Researcher: How does a small protein grip a site that mixes exposed strand backbone, charged side chains and oily patches? The target is glutamate racemase from Enterobacteriaceae, and the binder is a 65-residue minibinder.

Target sequence: MTNKLQRYEIILPTTTRCSNIGNIFKPTALILDSGVGGLSVHKEIRNSLPNIRYIYVFDNAGFPYGGKNKSFIIERVLKIVYAVQKKHILSIIIIACNTASIMTLPYLRESFDIPIVGVVPAIKSAAQITHNGIIGLLATQLTIRYSYTHNLIARFAAQCNIKMLGSSELVFLAEHKLQGEEVNNNIIKKIIQPWLSRSKPPDTVVLGCTHFSLLRKEIAAVLPEGINLIDSCSAIAHRVSCILGNQENYINIENNIAYVTQNNSYTQNLLPVLKFLGFSRMIELRL

Starting binder: MPQRWRLSVRFRRRDGSSKTKSKVFDAENTVELLRRIQDLIREGDTPDTETIKVRLEPLPPGEDS

In silico complex, binder last:
């Protein structure tokens, strides 16, 4: 596939007037996370929608969101989306962080007129799959403490025994993995040890952080065989596909772009994985 | 770097006649490009318009005004 621009010719429908023609361009999905966790969501969405345009925002200046207060996260996410919208026509916004989704979705939906999709822990799916009724939730401490998470449990898994483990260390481990570092599985084993010591361990584990989806193989390696690992990525990809549908004969003039909010050696180390995932450029987004 | 474009919009009327409006401009991004397309459509559209065809052609930098 060439990166050269070409001539485009589009016939507009008779019902379309000049005010509603943004859909002549290739649909663009904005995926936002403070770190690499949203790349797990991007990968899953791309499998079902390989022919839309992707913008990934790596808000590394605000990383990690799991360590920040609610007002910081809301203000930051709003500011980033406004900045991207100045240069790009967006079809959908995906907040690819469980913590940020829980905190920001209501404010984003009030501020923007385009579809906004977030990520929540897959508690309902886990409750449907478990046989012994014991479900592990692996997430950030903020996700575990936030009332939204407890409301999901009460609503969809009231008869299950939910064993929660919060880890910011796993977030950093996933970040380092994507920079090319080897994963030390003993770190994961130590974090998960409270579940492993039980006479009745969980039979289902929810990966309640998109970063942890990047560590799926490593987490599976330290868990007993037969344990179901569930994340939210396939559910998000399905929802995005339903919202966007299929489109043909659109103008395709822009490549997939990754934005960072602070360009440094850390973000430069991500270039190989970004290129592998189809992002042609990494650009600093000035706020 | 802004990309230079030739934008042509053809308005086909119900009586079978056509009118084409054309402009050359620079656009930094898709948002600016969309605005230019909308402006040119607005300039030429009439109640008699049946079909609007939009053509975009990329141009080399700087040589044509």
């Amino acid at each position: 596939m060439t990166n050269k621009l070409q001539r485009y010719e589009i016939i507009l429908p008779t019902t379309t007037r000049c005010s509603n023609i943004g859909n002549i361009f290739k649909p663009t999905a904005l995926i936002l996370d403070s770190g690499v966790g949203g790349l797990s969501v991007h990968k899953e969405i791309r499998n079902s929608l390989p022919n839309i345009r992707y913008i990934y925002v790596f808000d590394n200046a605000g990383f990690p969101y799991g360590g920040k207060n609610k007002s910081f996260i809301i203000e930051r996410v709003l500011k980033i989306v406004y900045a991207v919208q100045k240069k790009h026509i967006l079809s959908i916004i995906i907040i690819a962080c469980n913590t940020a989704s829980i905190m920001t979705l209501p404010y984003l939906r009030e501020s923007f007129d385009i579809p906004i999709v977030g990520v929540v822990p897959a508690i309902k799916s886990a409750a449907q799959i478990t046989h012994n009724g014991i479900i592990g939730l692996l997430a950030t401490q903020l996700t575990i403490r936030y009332s939204y998470t407890h409301n999901l449990i009460a609503r969809f898994a009231a008869q299950c025994n939910i064993k929660m483990l919060g880890s910011s260390e796993l977030v950093f481990l996933a970040e380092h993995k994507l920079q090319g570092e080897e994963v030390n599985n003993n770190i994961i084993k130590k974090i998960i040890q409270p579940w492993l010591s039980r006479s009745k361990p969980p039979d289902t584990v929810v990966l309640g952080c998109t970063h942890f989806s990047l560590l799926r193989k490593e987490i599976a390696a330290v868990l007993p065989e037969g344990i179901n690992l569930i994340d939210s990525c396939s559910a998000i990809a399905h929802r995005v596909s339903c919202i966007l549908g299929n489109q043909e004969n659109y103008i395709n003039i822009e490549n997939n772009i990754a934005y960072v909010t602070q360009n440094n050696s850390y973000t430069q180390n991500l270039l190989p994985v970004l290129k592998f995932l189809g992002f042609s450029r990494m650009i600093e987004l000035r706020l | 770097m802004p990309q230079r474009w030739r934008l042509s919009v053809r308005f086909r009327r119900r009586d079978g006649s056509s009118k084409t409006k054309s402009k050359v401009f620079d656009a930094e991004n898709t948002v600016e490009l969309l605005r230019r397309i909308q402006d040119l459509i607005r300039e030429g559209d009439t109640p008699d318009t049946e079909t609007i065809k939009v053509r975009l052609e990329p141009l080399p930098p700087g040589e044509d005004s």

Modeller: It needs to pair with the backbone, suit the charges and cover the oily surface. Initially, the binder's third strand hydrogen-bonds to target Tyr8, Ile10 and Leu12, while its helix lies against target Ile21, Phe25 and Ile89. All structures and binding effects here are computed, not measured. Each step edits the incumbent, the best design so far.

Researcher: What happens to binding with P58F?

Modeller: It is predicted to go down, so the incumbent stays. Binder Pro58, in the third strand, rests against target Leu5 and Gln6. Phenylalanine gives up that packing for a backbone hydrogen bond with Gln6, and the backbone of binder Thr49 bonds to target Arg17. The lost packing may outweigh these gains.

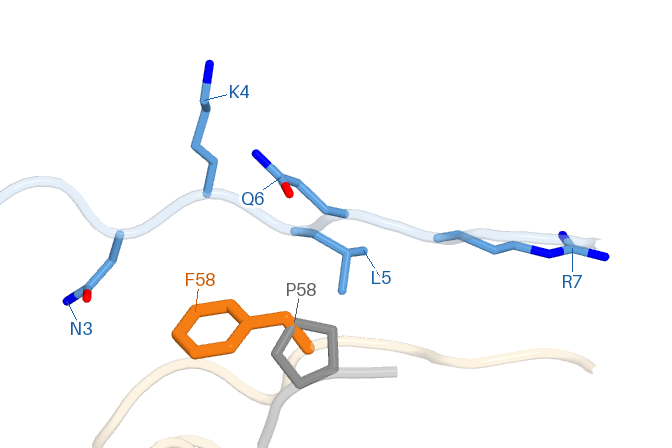
P58F beside target Leu5 and Gln6, with the old side chain gray, the new one orange and target residues blue. The close-ups each come from a single predicted structure, whose polar contacts are dashed; a bond that most other predictions lack is treated as absent in the text.

Researcher: Is binding lost with R55Q?

Modeller: No, a large gain is predicted, and this becomes the incumbent. In the third strand, binder Arg55 puts a positive charge near target Arg7. Neutral glutamine hydrogen-bonds to target Glu9 and probably relieves that repulsion. Binder Gln38 also bonds to the backbone of target Ile21, binder Ile41 meets that same residue, and binder Val54 packs against target Ile10, although binder Leu34 leaves target Ile21 and Gly22.

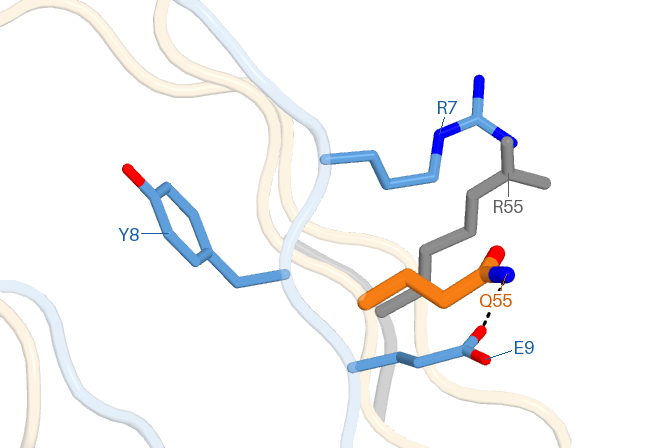
R55Q with target Arg7, Tyr8 and Glu9.

Researcher: Would I41M be worth keeping?

Modeller: No, predicted binding declines. Binder Ile41, in the helix, contacts target Ile21. The longer methionine also reaches target Leu12, but binder Ile52 loses its packing there, suggesting that the new contact displaces a useful one.

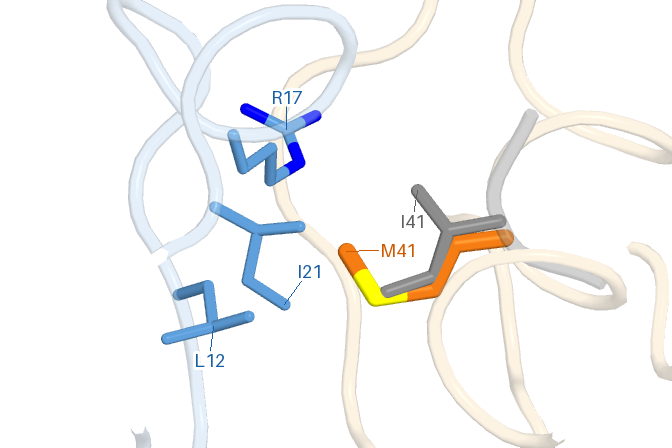
I41M with target Leu12, Arg17 and Ile21.

Researcher: Does E57D disrupt association with the target?

Modeller: Yes, modelled association weakens, so the edit is set aside. The shorter aspartate keeps this strand position's salt bridge to target Arg7 and adds packing against it. Binder Gln3 and Trp5 gain target Leu5, and binder Leu34 regains target Ile21. However, binder Ile37 leaves target Ile24, and target Ile21 loses its hydrogen bond from binder Gln38 and its contact with binder Ile41. Those helix losses may explain the decline.

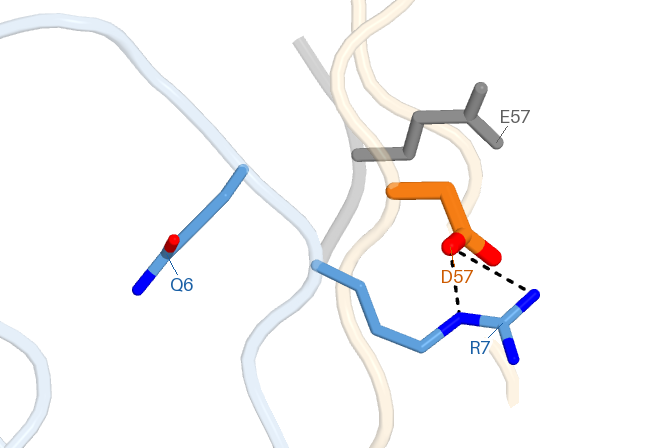
E57D with target Gln6 and Arg7.

Researcher: True or false: P58L would impair recognition?

Modeller: False; recognition is predicted to improve, and P58L joins R55Q in the incumbent. Binder Pro58 now sits against target Gln6 and Tyr8. Leucine loses the Tyr8 contact but, unlike proline, has a backbone NH to donate, and it hydrogen-bonds to the Gln6 backbone. It also keeps packing against Gln6, which may be its advantage over phenylalanine.

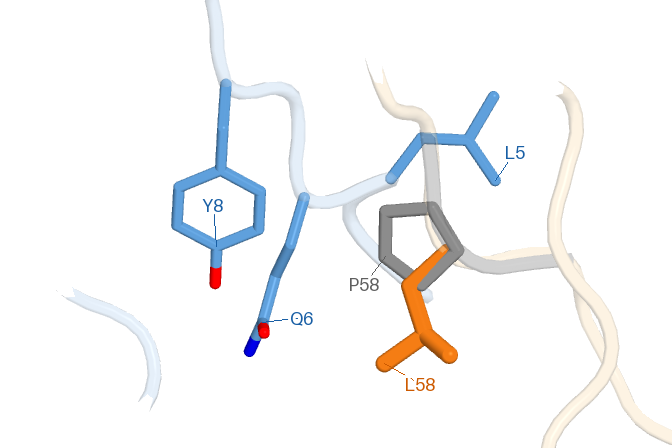
P58L with target Leu5, Gln6 and Tyr8.

Researcher: What does P60E do to binding?

Modeller: It is expected to stay put, and the incumbent stands. Binder Pro60, in the tail beyond the third strand, has no stable target contact. Glutamate only grazes target Thr2, apparently too lightly to matter.

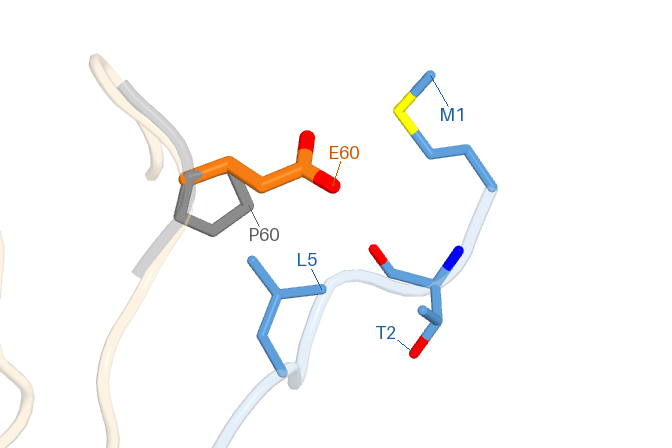
P60E with target Met1, Thr2 and Leu5.

Researcher: Is binding lost with E57D on the present incumbent?

Modeller: No, predicted binding rises, and the edit is carried forward. Both glutamate and aspartate form the salt bridge with target Arg7, but aspartate packs against target Leu5 instead of Arg7, while binder Gln55 settles against Arg7. This time the helix loses no contacts. The neighbouring binder Leu58 is the only sequence difference from the earlier attempt, so it plausibly changes how the shorter side chain fits.

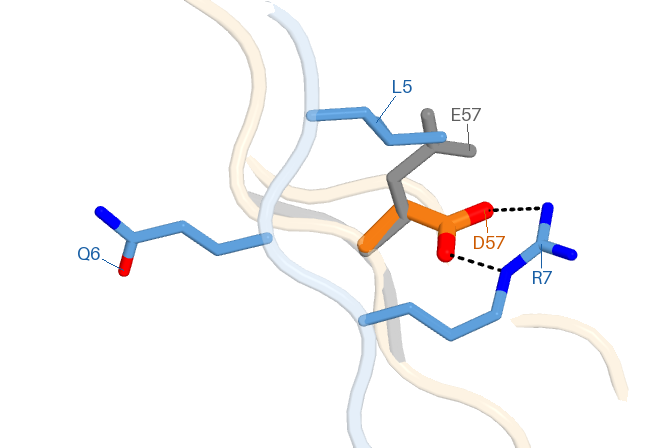
E57D with target Leu5, Gln6 and Arg7.

Researcher: Would P60E be worth adopting in this background?

Modeller: Not especially; predicted binding barely changes, so proline stays. Where proline has no lasting partner, binder Glu60 makes a backbone hydrogen bond with target Asn3 and lies against it and target Leu5. Binder Asp57 shifts from target Leu5 to Lys4, and binder Leu58 trades packing on target Gln6 for packing and a backbone bond with Leu5. The contacts don't explain why no gain follows.

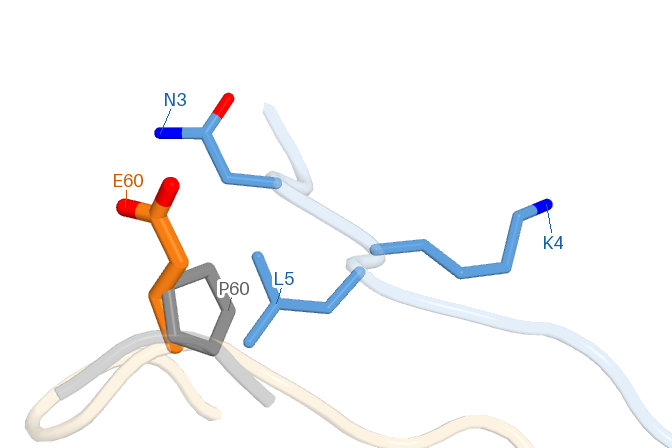
P60E with target Asn3, Lys4 and Leu5.

Researcher: Does I41W disrupt association?

Modeller: Yes, association is predicted to suffer, so isoleucine stays. Tryptophan extends from the helix beyond target Ile21 to Leu12, Thr16 and Cys18, and binder Arg42 also meets Cys18. Yet binder Gln38 loses its hydrogen bond to target Ile21, and binder Ile52 again stops packing against target Leu12. Like methionine, tryptophan seems to crowd its neighbours.

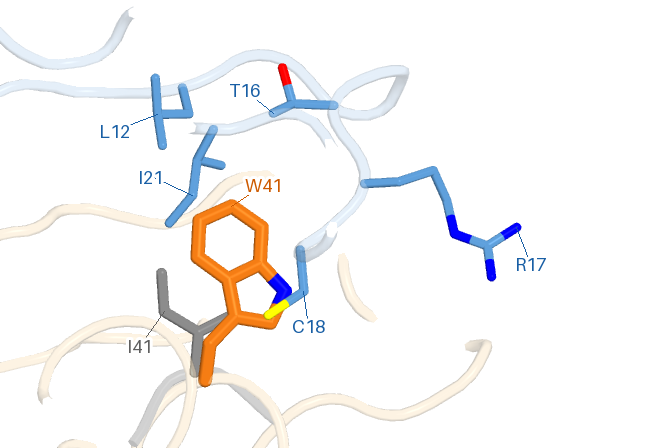
I41W with target Leu12, Thr16, Cys18 and Ile21.

Researcher: True or false: T30K would impair recognition?

Modeller: True; predicted recognition falls sharply, and the edit is dropped. Binder Thr30, in the helix, nestles against target Phe25, Ile253 and Glu254, hydrogen-bonding to the last. With lysine, the binder cannot be placed reliably, so its contacts are unknown. A long, charged side chain may not fit where the small threonine does.

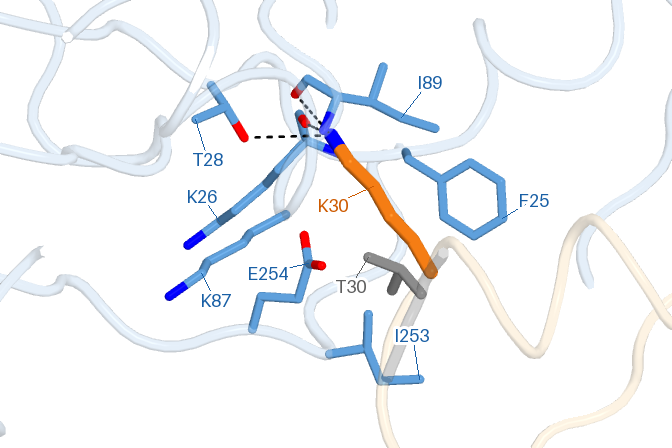
T30K with target Phe25, Ile253 and Glu254.

Researcher: What happens to binding with D45E?

Modeller: It likely holds level in the prediction, leaving the incumbent in place. Binder Asp45, in a loop, leans on target Cys18. Glutamate keeps the charge but only brushes target Thr16 through Ser19, so its extra reach appears to add little.

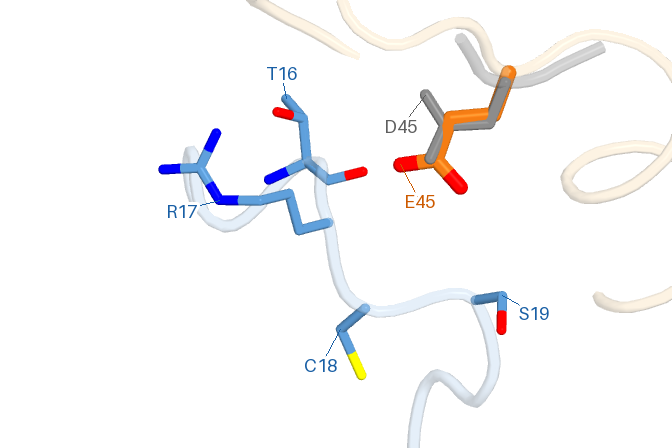
D45E with target Thr16, Arg17, Cys18 and Ser19.

Researcher: Is binding lost with Q55K?

Modeller: Yes, computed binding declines, and glutamine stays. Binder Gln55 packs against target Arg7 and Glu9, whereas lysine only skims target Tyr8 and Glu9. Together with the original arginine, this suggests that positive charge is unwelcome here, despite the nearby acid.

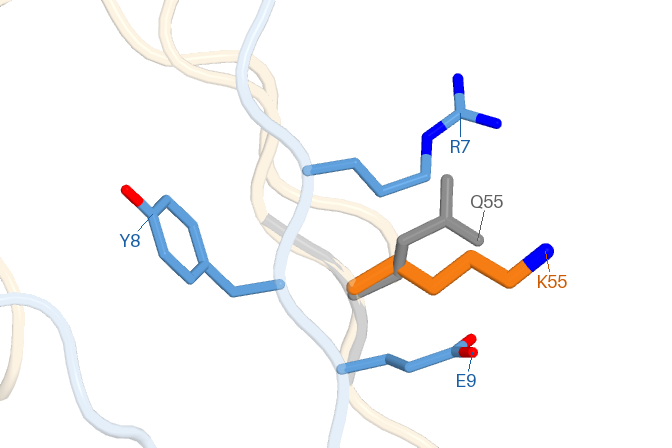
Q55K with target Arg7, Tyr8 and Glu9.

Researcher: Would T51R be worth keeping?

Modeller: Not especially; predicted binding hardly moves, so it is left out. Binder Thr51, in the third strand, scarcely reaches target Ile11. Arginine packs against it, and the backbone of binder Thr49 bonds to target Arg17. Why these additions bring no benefit is unclear from the contacts.

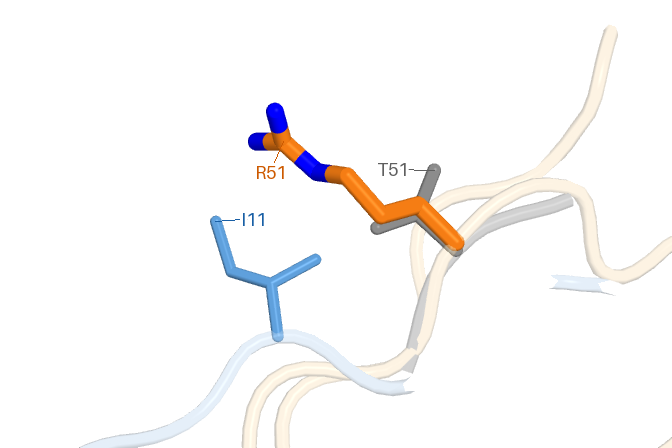
T51R with target Ile11.

Researcher: Does D64T disrupt association?

Modeller: No, modelled association is essentially unaffected, and the incumbent remains. Neither aspartate nor threonine holds a steady target contact from this spot in the binder's tail, presumably why removing the charge matters so little.

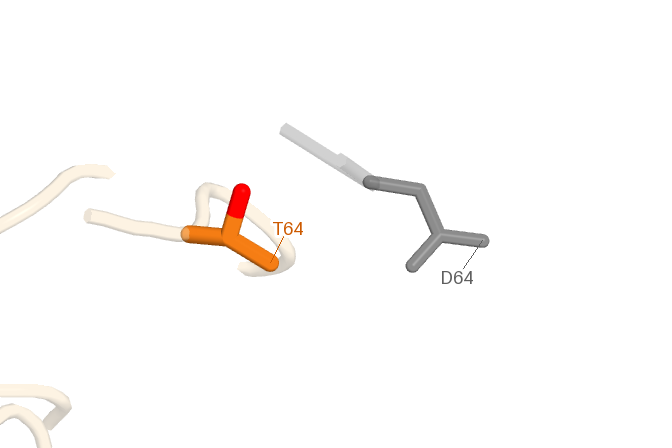
D64T, with the old binder laid onto the new pose and no target residue near enough to draw.

Researcher: Which design comes out best overall?

Modeller: The one carrying R55Q, E57D and P58L. It is predicted to bind far better than the start, with a confidently modelled interface.

Final binder: MPQRWRLSVRFRRRDGSSKTKSKVFDAENTVELLRRIQDLIREGDTPDTETIKVQLDLLPPGEDS

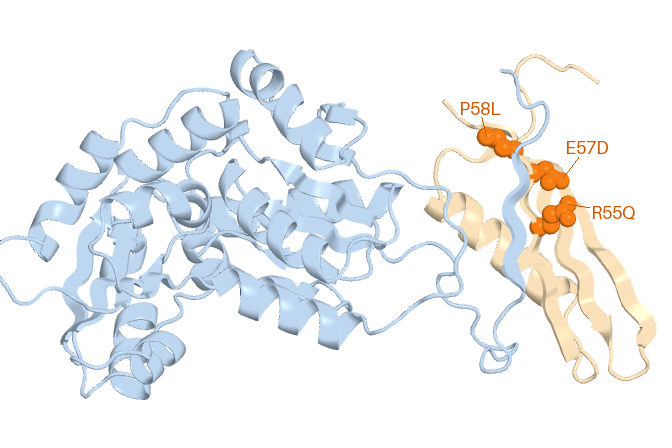
The whole final complex, with the target pale blue, the binder pale orange and the side chains changed by R55Q, E57D and P58L as orange spheres.

Researcher: What does this target want from a binder?

Modeller: The predictions favor a paired strand beside a well-fitted helix. Binder Ile52, Val54, Leu56 and Leu58 make backbone bonds with target Leu12, Ile10, Tyr8 and Gln6. Along that binder strand, the preferred choices are neutral, polar glutamine at 55, leucine at 58 and an acid at 57 facing target Arg7, with aspartate helping only once leucine is in place.

In the helix, they favor small, hydrogen-bonding threonine at 30 and compact isoleucine at 41. Hydrophobic binder Leu33, Leu34 and Ile37 cover target Phe25, Ile89 and Ile24, and binder Gln38 bonds to target Ile21, though no step tests alternatives there.

They argue against positive charge at binder position 55, lysine at 30, longer or bulkier side chains at 41 and phenylalanine at 58. The edits at 45, 51, 60 and 64 make little predicted difference, and extra contacts are a poor guide when they displace existing ones.